User: The target is HisH, a subunit of bacterial imidazole glycerol phosphate synthase: MASSNVVTIVDYGMGNIGSLINMFRRIGVQSEVASDLRSIGQARKIMLPGVGAFGAAMDRIDALGLREVLRAKALEEQIPFMGICLGMQLLTRSSAESPGAKGLDLIPADTVRFPRVQGLKVPHMGWNEVSVTHPTALTTPLPPEPRFYFVHSYYVKADDPADVMLRCHYGLDFDAGLHRGNIYGAQFHPEKSHKFGMALLKGFAEVPC

The starting design is a 77-residue minibinder: MNINLKELELVKVFPTSSDEAFAGFTVKQILSLLDDDDPDSALVVFDYDPKTGKTYQVFFLYDRKKGELKIYRRVIN

Structure prediction before any mutation:
């Protein structure tokens, strides 16, 4: 791959940016951190991370003035753009976690809570298998029987099954990974998912700019 | 991450076995997202206090020597 495959990690002040930097270093991928309009505007490949509440993340993104540049990079310039964990949920229109808060609206979907049913612990926390629903640059390099680390109480429900690349079962089947054009999402934490996370992130790093 | 602890207020310390929560996260959840191989690993979230109207940036760090989760914060508004 060309040396221009630098992954820009968006730092809006939430999550564990250091863990992502360490994972990219471990797999030989250059990364950088950006938190302002100019740096994000210059990005050729974006990773949107996060942990925490949907509304708090969008409030912070709005306070930093980043909503429109992130939308432009994803939808107008169409650079490779990936959201992980909370960042995948931010790709959607809305979340039941924070009623009234509007996401980045990059993939037609909403974020909803796991049901309160007997025997189902929420959050979904731990290792779980996923199934590949169609091949993408991120799923093709996965080893067999891919497993990832999950910590989440809400999940994305995509409008169109064609936008789903990974499914997972936890009390019900849910969309664990998204793919629409240049835009990818993963509900799990690839930076905590050992060889499976490494393969997924390396696949993303190799998506052409 | 370059976190300058001198600019932050230490507000809470929990043993790693604690069942407690802070800013909507349990100690178990926080520890699962920290990198055990990086002693400077931090998990960062925001916490709104309706009593004061202040929003805090909250930093969760693991003190390996003491087996403790340390919680620092700063006001952002």
């Amino acid at each position: 791959m060309a040396s221009s495959n630098v992954v820009t990690i968006v730092d809006y002040g939430m999550g564990n940016i250091g863990s992502l930097i360490n994972m990219f270093r471990r797999i030989g991928v250059q990364s950088e951190v950006a938190s302002d309009l100019r740096s994000i505007g210059q990005a050729r490949k974006i990773m949107l991370p996060g942990v925490g509440a949907f509304g708090a993340a969008m409030d912070r993104i709005d306070a930093l003035g980043l909503r429109e540049v992130l939308r432009a990079k994803a939808l107008e310039e169409q650079i490779p753009f990936m959201g992980i964990c909370l960042g995948m949920q931010l790709l959607t229109r809305s979340s039941a976690e924070s009623p009234g808060a509007k996401g980045l609206d990059l993939i037609p979907a909403d974020t909803v809570r796991f049901p309160r049913v007997q025997g189902l612990k929420v959050p979904h926390m731990g290792w779980n298998e996923v199934s590949v629903t169609h091949p993408t640059a991120l799923t093709t390099p996965l080893p067999p029987e891919p497993r990832f680390y999950f910590v989440h109480s809400y999940y994305v429900k995509a409008d169109d099954p064609a936008d789903v690349m990974l499914r997972c079962h936890y009390g019900l089947d849910f969309d664990a990974g998204l793919h629409r054009g240049n835009i990818y999402g993963a509900q799990f934490h690839p930076e905590k998912s050992h060889k499976f996370g490494m393969a997924l992130l390396k696949g993303f790093a190799e998506v052409p700019c | 991450m370059n976190i300058n602890l001198k600019e932050l207020e230490l507000v809470k310390v929990f043993p790693t076995s604690s069942d407690e929560a802070f800013a909507g996260f349990t100690v178990k959840q926080i520890l699962s997202l920290l990198d055990d191989d990086d002693p400077d690993s931090a998990l960062v979230v925001f916490d709104y206090d309706p009593k004061t109207g202040k929003t805090y940036q909250v930093f969760f760090l693991y003190d390996r020597k003491k087996g403790e989760l340390k919680i620092y914060r700063r006001v952002i508004n």

Where do they meet?

Advisor: The site centers on the target's loop from Asp11 to Asn16 and the helix that follows, with Val51, Met125, Tyr149 and Lys192 nearby. All structures and outcomes here are computed predictions, not measurements. Each variant is compared with the parent, the best design so far.

User: Binder Leu43, on the second strand, rests against target Gly15 and Val51. What does Leu43Asp do?

Advisor: The variant comes out far behind in the prediction, with no reliable binding pose. Burying a carboxylate against nonpolar Val51 is probably too costly.

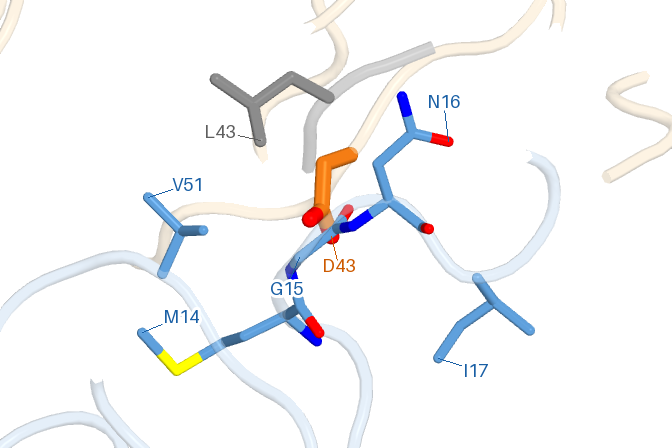
Leu43Asp overlaid on the parent's pose near target Gly15, Asn16 and Val51, with the old side chain gray, the new one orange and target residues blue. Only one of the repeated predictions is pictured each time, with dashes for its possible hydrogen bonds; the description keeps to bonds found in a majority of the models.

User: Ser32, in the binder's first helix, touches and hydrogen bonds to target Tyr149. How about Ser32Arg?

Advisor: Computed binding goes down. Arginine still leans on Tyr149 but loses the hydrogen bond, which a short hydroxyl side chain seems better placed to make.

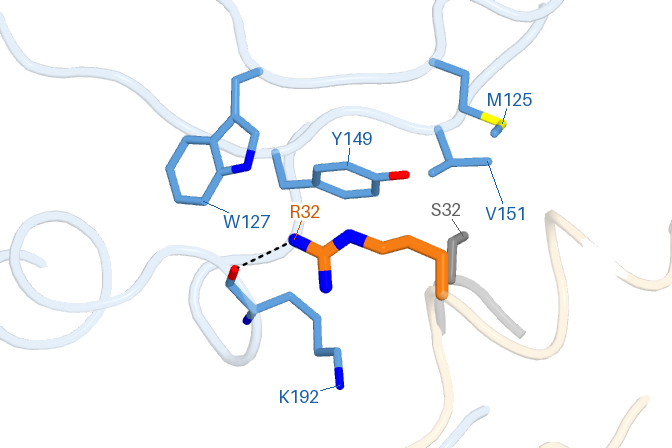
Ser32Arg with target Met125, Trp127, Tyr149, Val151 and Lys192.

User: Back at the binder's contact with target Gly15 and Val51, what about Leu43Ile?

Advisor: The prediction is essentially level, so leucine stays. Isoleucine keeps Val51 and trades Gly15 for Asn16, suggesting that either branched hydrocarbon can cover this patch.

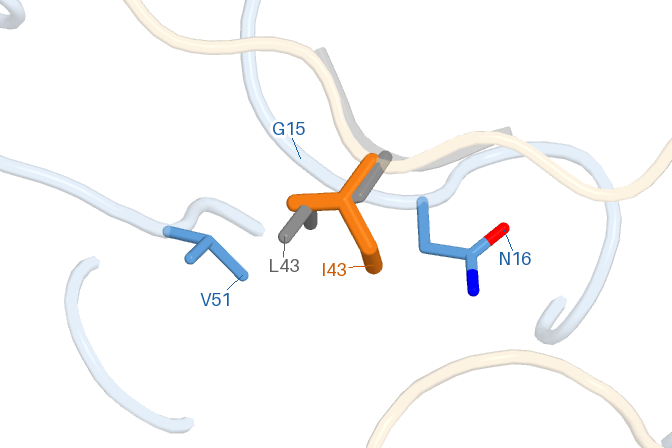
Leu43Ile with target Gly15, Asn16 and Val51.

User: Binder Met1 touches target Ile17, and the backbone of loop residue Leu34 hydrogen bonds to target Lys192. What if Met1Leu and Leu34Lys come together?

Advisor: The modelled interface deteriorates sharply, leaving no dependable pose. A new lysine might repel Lys192, but neither mutation is tested alone, so the cause is unresolved.

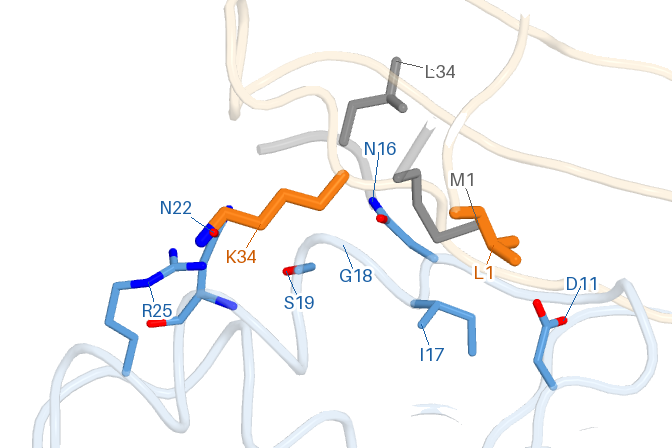
Met1Leu and Leu34Lys overlaid on the parent's pose near target Asn16, Ile17, Ser19 and Asn22.

User: Gln57, on the binder's third strand, only grazes target Gly13. What happens with Gln57Glu?

Advisor: It badly underperforms in silico and finds no convincing pose. The shape hardly changes, so the added charge or the loss of the amide's hydrogen bond donor may be responsible.

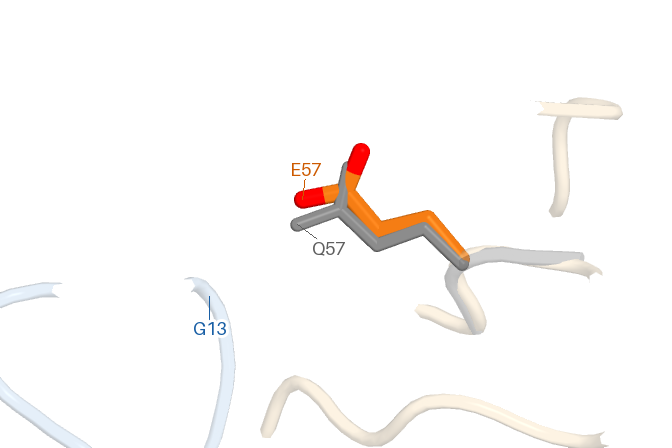
Gln57Glu overlaid on the parent's pose beside target Gly13.

User: And Gln57Asn, at that same light contact?

Advisor: Computed binding drops steeply, although asparagine still brushes Gly13. The contacts don't explain this, but an amide on a shorter side chain may lack the necessary reach.

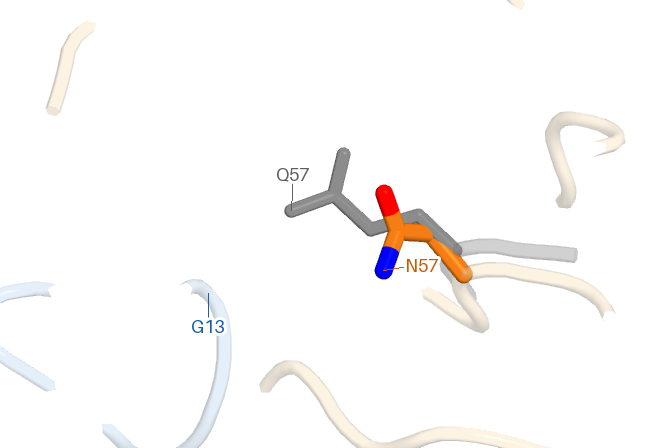
Gln57Asn beside target Gly13.

User: Binder loop residue Ser41 hydrogen bonds to target Asn16. How does Ser41Glu fare?

Advisor: It comes out behind in the prediction, even though glutamate touches and hydrogen bonds to both Asn16 and Ser19. The added contacts may not repay the cost of confining a larger, charged side chain.

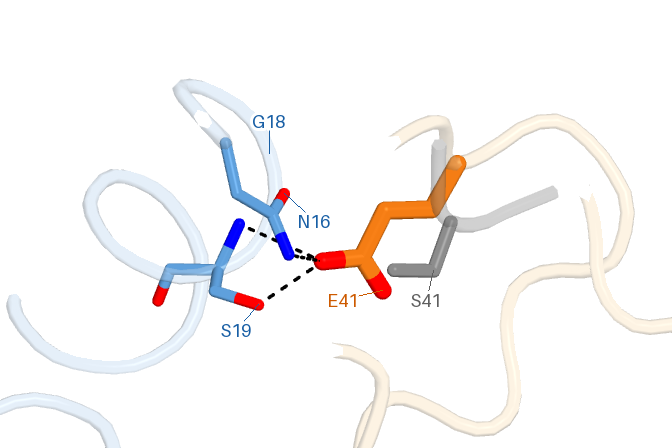
Ser41Glu with target Asn16, Gly18 and Ser19.

User: Lys28, in the binder's first helix, lies against target Met125. What does Lys28Glu do?

Advisor: The modelled interface improves, and this variant becomes the parent. Glutamate keeps the Met125 contact, while binder Asp35 gains a salt bridge with target Arg26. The benefit may be indirect, through altered charge balance or a small shift in the pose.

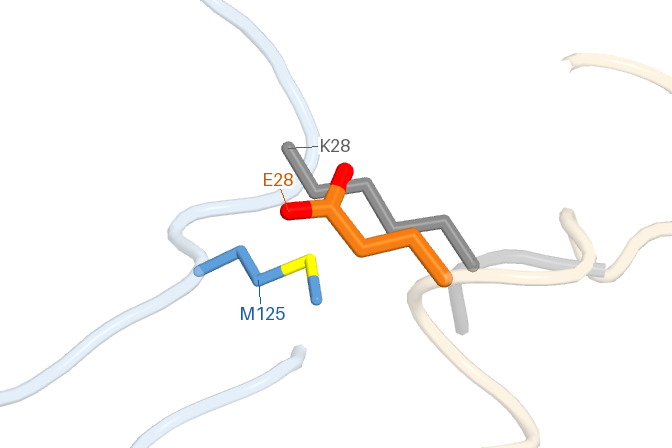
Lys28Glu beside target Met125.

User: In this parent, binder Gln57 hydrogen bonds to the backbone of target Gly13. What about Gln57Tyr?

Advisor: That falls far behind in the prediction. Tyrosine bonds to target Arg60 instead, and binder Phe46 loses its contact with Gly13. The large ring probably disturbs the fit against that loop.

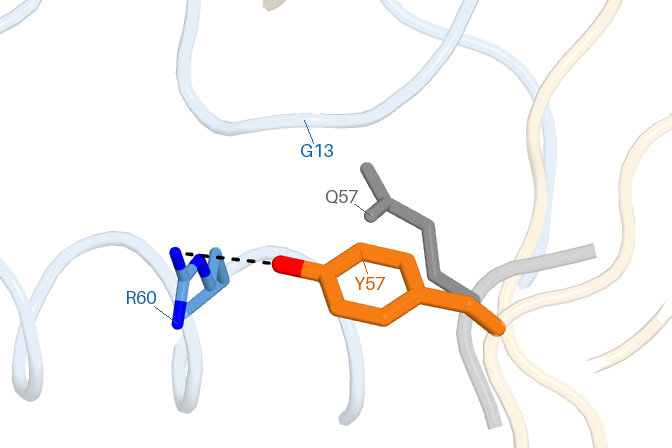
Gln57Tyr with target Gly13 and Arg60.

User: Binder loop residue Asp35 touches target Ser19, hydrogen bonds to Asn22 and pairs with Arg26. What does Asp35Asn change?

Advisor: Computed binding goes down. Only the Ser19 contact survives. Since the two side chains are similar in size, the negative charge likely matters here.

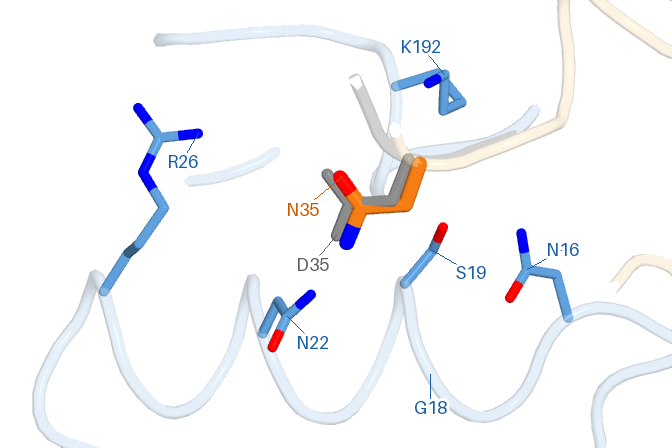
Asp35Asn with target Ser19, Asn22, Arg26 and Lys192.

User: Binder Leu33, in the first helix, nestles against target Val51, Val151 and His189, and its backbone bonds to Asn16. What if Leu33Asn is combined with Asp35His, at the position contacting target Ser19, Asn22 and Arg26?

Advisor: The pair underperforms by a wide margin in silico. Asn33 only skims target Asn16, Val51, His189 and Lys192, and His35 just brushes Lys192. Losing nonpolar packing and losing the charge could both contribute, but their shares can't be separated.

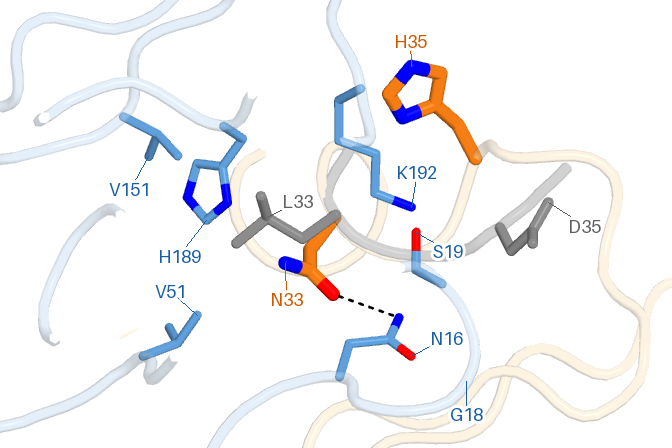
Leu33Asn and Asp35His with target Asn16, Ser19, Val51, Val151, His189 and Lys192.

User: Tyr62, on the binder's third strand, has no lasting contact with the target. What about Tyr62Lys?

Advisor: It comes out ahead in the prediction and is carried forward alongside Lys28Glu. Lysine makes no lasting contact either, and binder Asp35 loses its salt bridge with target Arg26, so the contacts don't account for the gain.

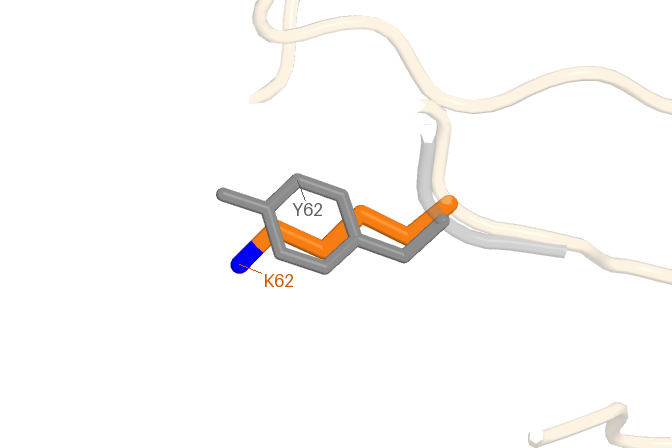
Tyr62Lys, with no target residue close enough to draw.

User: How does Leu33Phe do, where the binder's leucine meets target Val51, Val151 and His189 and bonds to Asn16?

Advisor: The modelled interface deteriorates severely. Phenylalanine keeps those contacts, but other binder residues lose theirs: Gln29 its packing with target Val151, Ser32 its hydrogen bond to Tyr149, and Phe46 its packing with Ala56. The ring may be too bulky, pushing the binder out of position.

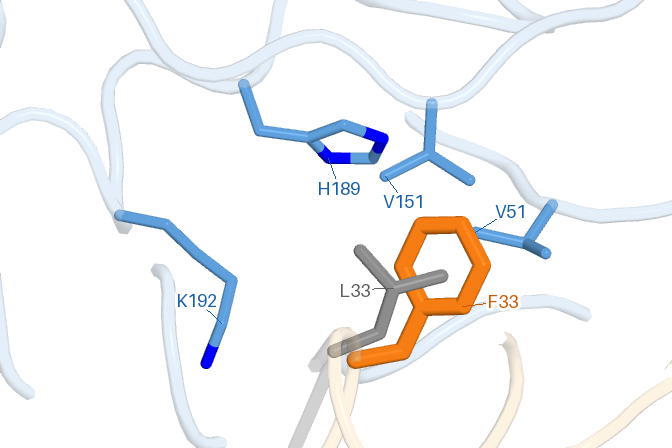
Leu33Phe with target Val51, Val151, His189 and Lys192.

User: Binder Val44, on the second strand, makes a backbone-to-backbone hydrogen bond with target Gly15, and Gln57 bonds to the backbone of target Gly13. What do Val44Ala and Gln57His do together?

Advisor: This variant outperforms the parent in silico and replaces it. Both hydrogen bonds persist, and histidine also packs against Gly13. Binder Asp35 gains packing and a hydrogen bond with target Ser19, plus a salt bridge with Lys192, while Phe46 loses target Ala56. Histidine may combine glutamine's bonding with a compact, flat surface, but neither mutation can be credited alone.

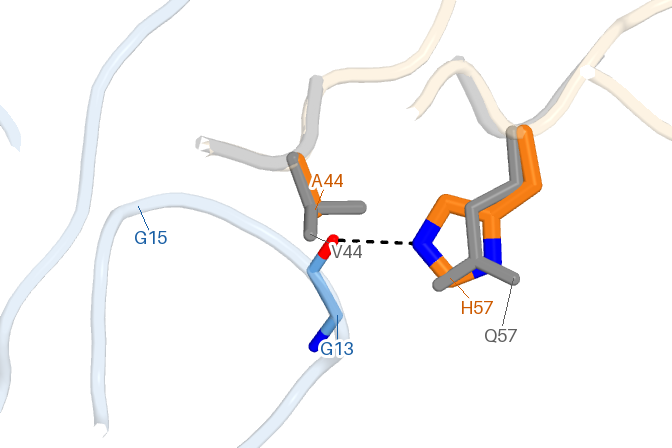
Val44Ala and Gln57His with target Gly13 and Gly15.

User: What about Ser41Thr with Leu43Met, where the binder's serine bonds to target Asn16 and its leucine covers Gly15 and Val51?

Advisor: Computed binding falls, so the parent stands. Thr41 touches target Gly18 instead of bonding to Asn16, and Met43 keeps only Val51. Binder Leu33 also loses Val51, and Asp35 loses Ser19. Either mutation could be unsettling the fit.

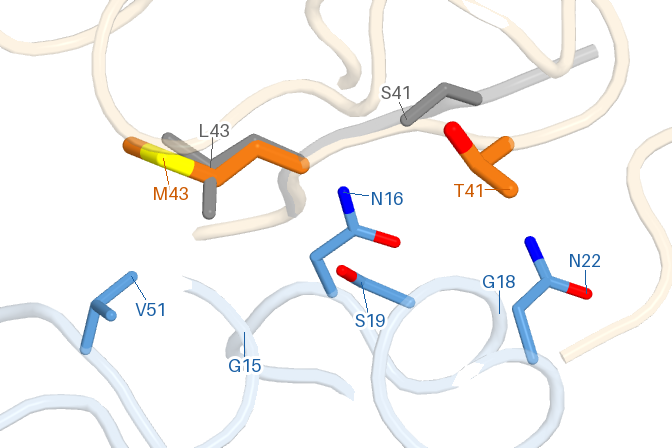
Ser41Thr and Leu43Met with target Gly15, Asn16, Gly18, Ser19 and Val51.

User: Which design is best overall?

Advisor: The one carrying Lys28Glu, Val44Ala, Gln57His and Tyr62Lys, which comes out far ahead of the start and has a confidently predicted interface: MNINLKELELVKVFPTSSDEAFAGFTVEQILSLLDDDDPDSALAVFDYDPKTGKTYHVFFLKDRKKGELKIYRRVIN

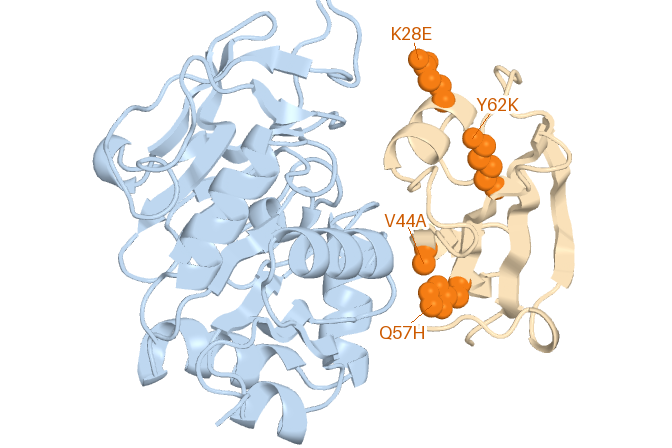
The final complex, with the target pale blue, the binder pale orange and side chains that differ from the start as orange spheres.

User: So what does this target want from a binder?

Advisor: The predictions favor medium-sized hydrophobic side chains around target Val51: leucine at binder position 33, and leucine or isoleucine at 43. Binder Phe25 and Phe46 add packing, though neither is varied. Along the target's loop, the favored design has a backbone bond from position 44 to Gly15, and a side chain at 57 that bonds to Gly13, either glutamine or, together with Ala44, histidine.

The predictions also favor serines at binder positions 32 and 41 for target Tyr149 and Asn16, glutamate at 28 beside Met125, and aspartate at 35 within reach of Arg26 or Lys192. Lysine at 62 helps for unclear reasons. They disfavor aspartate at 43, extra bulk at 33, long charged replacements for the serines, neutralizing position 35, and glutamate, asparagine or tyrosine at 57.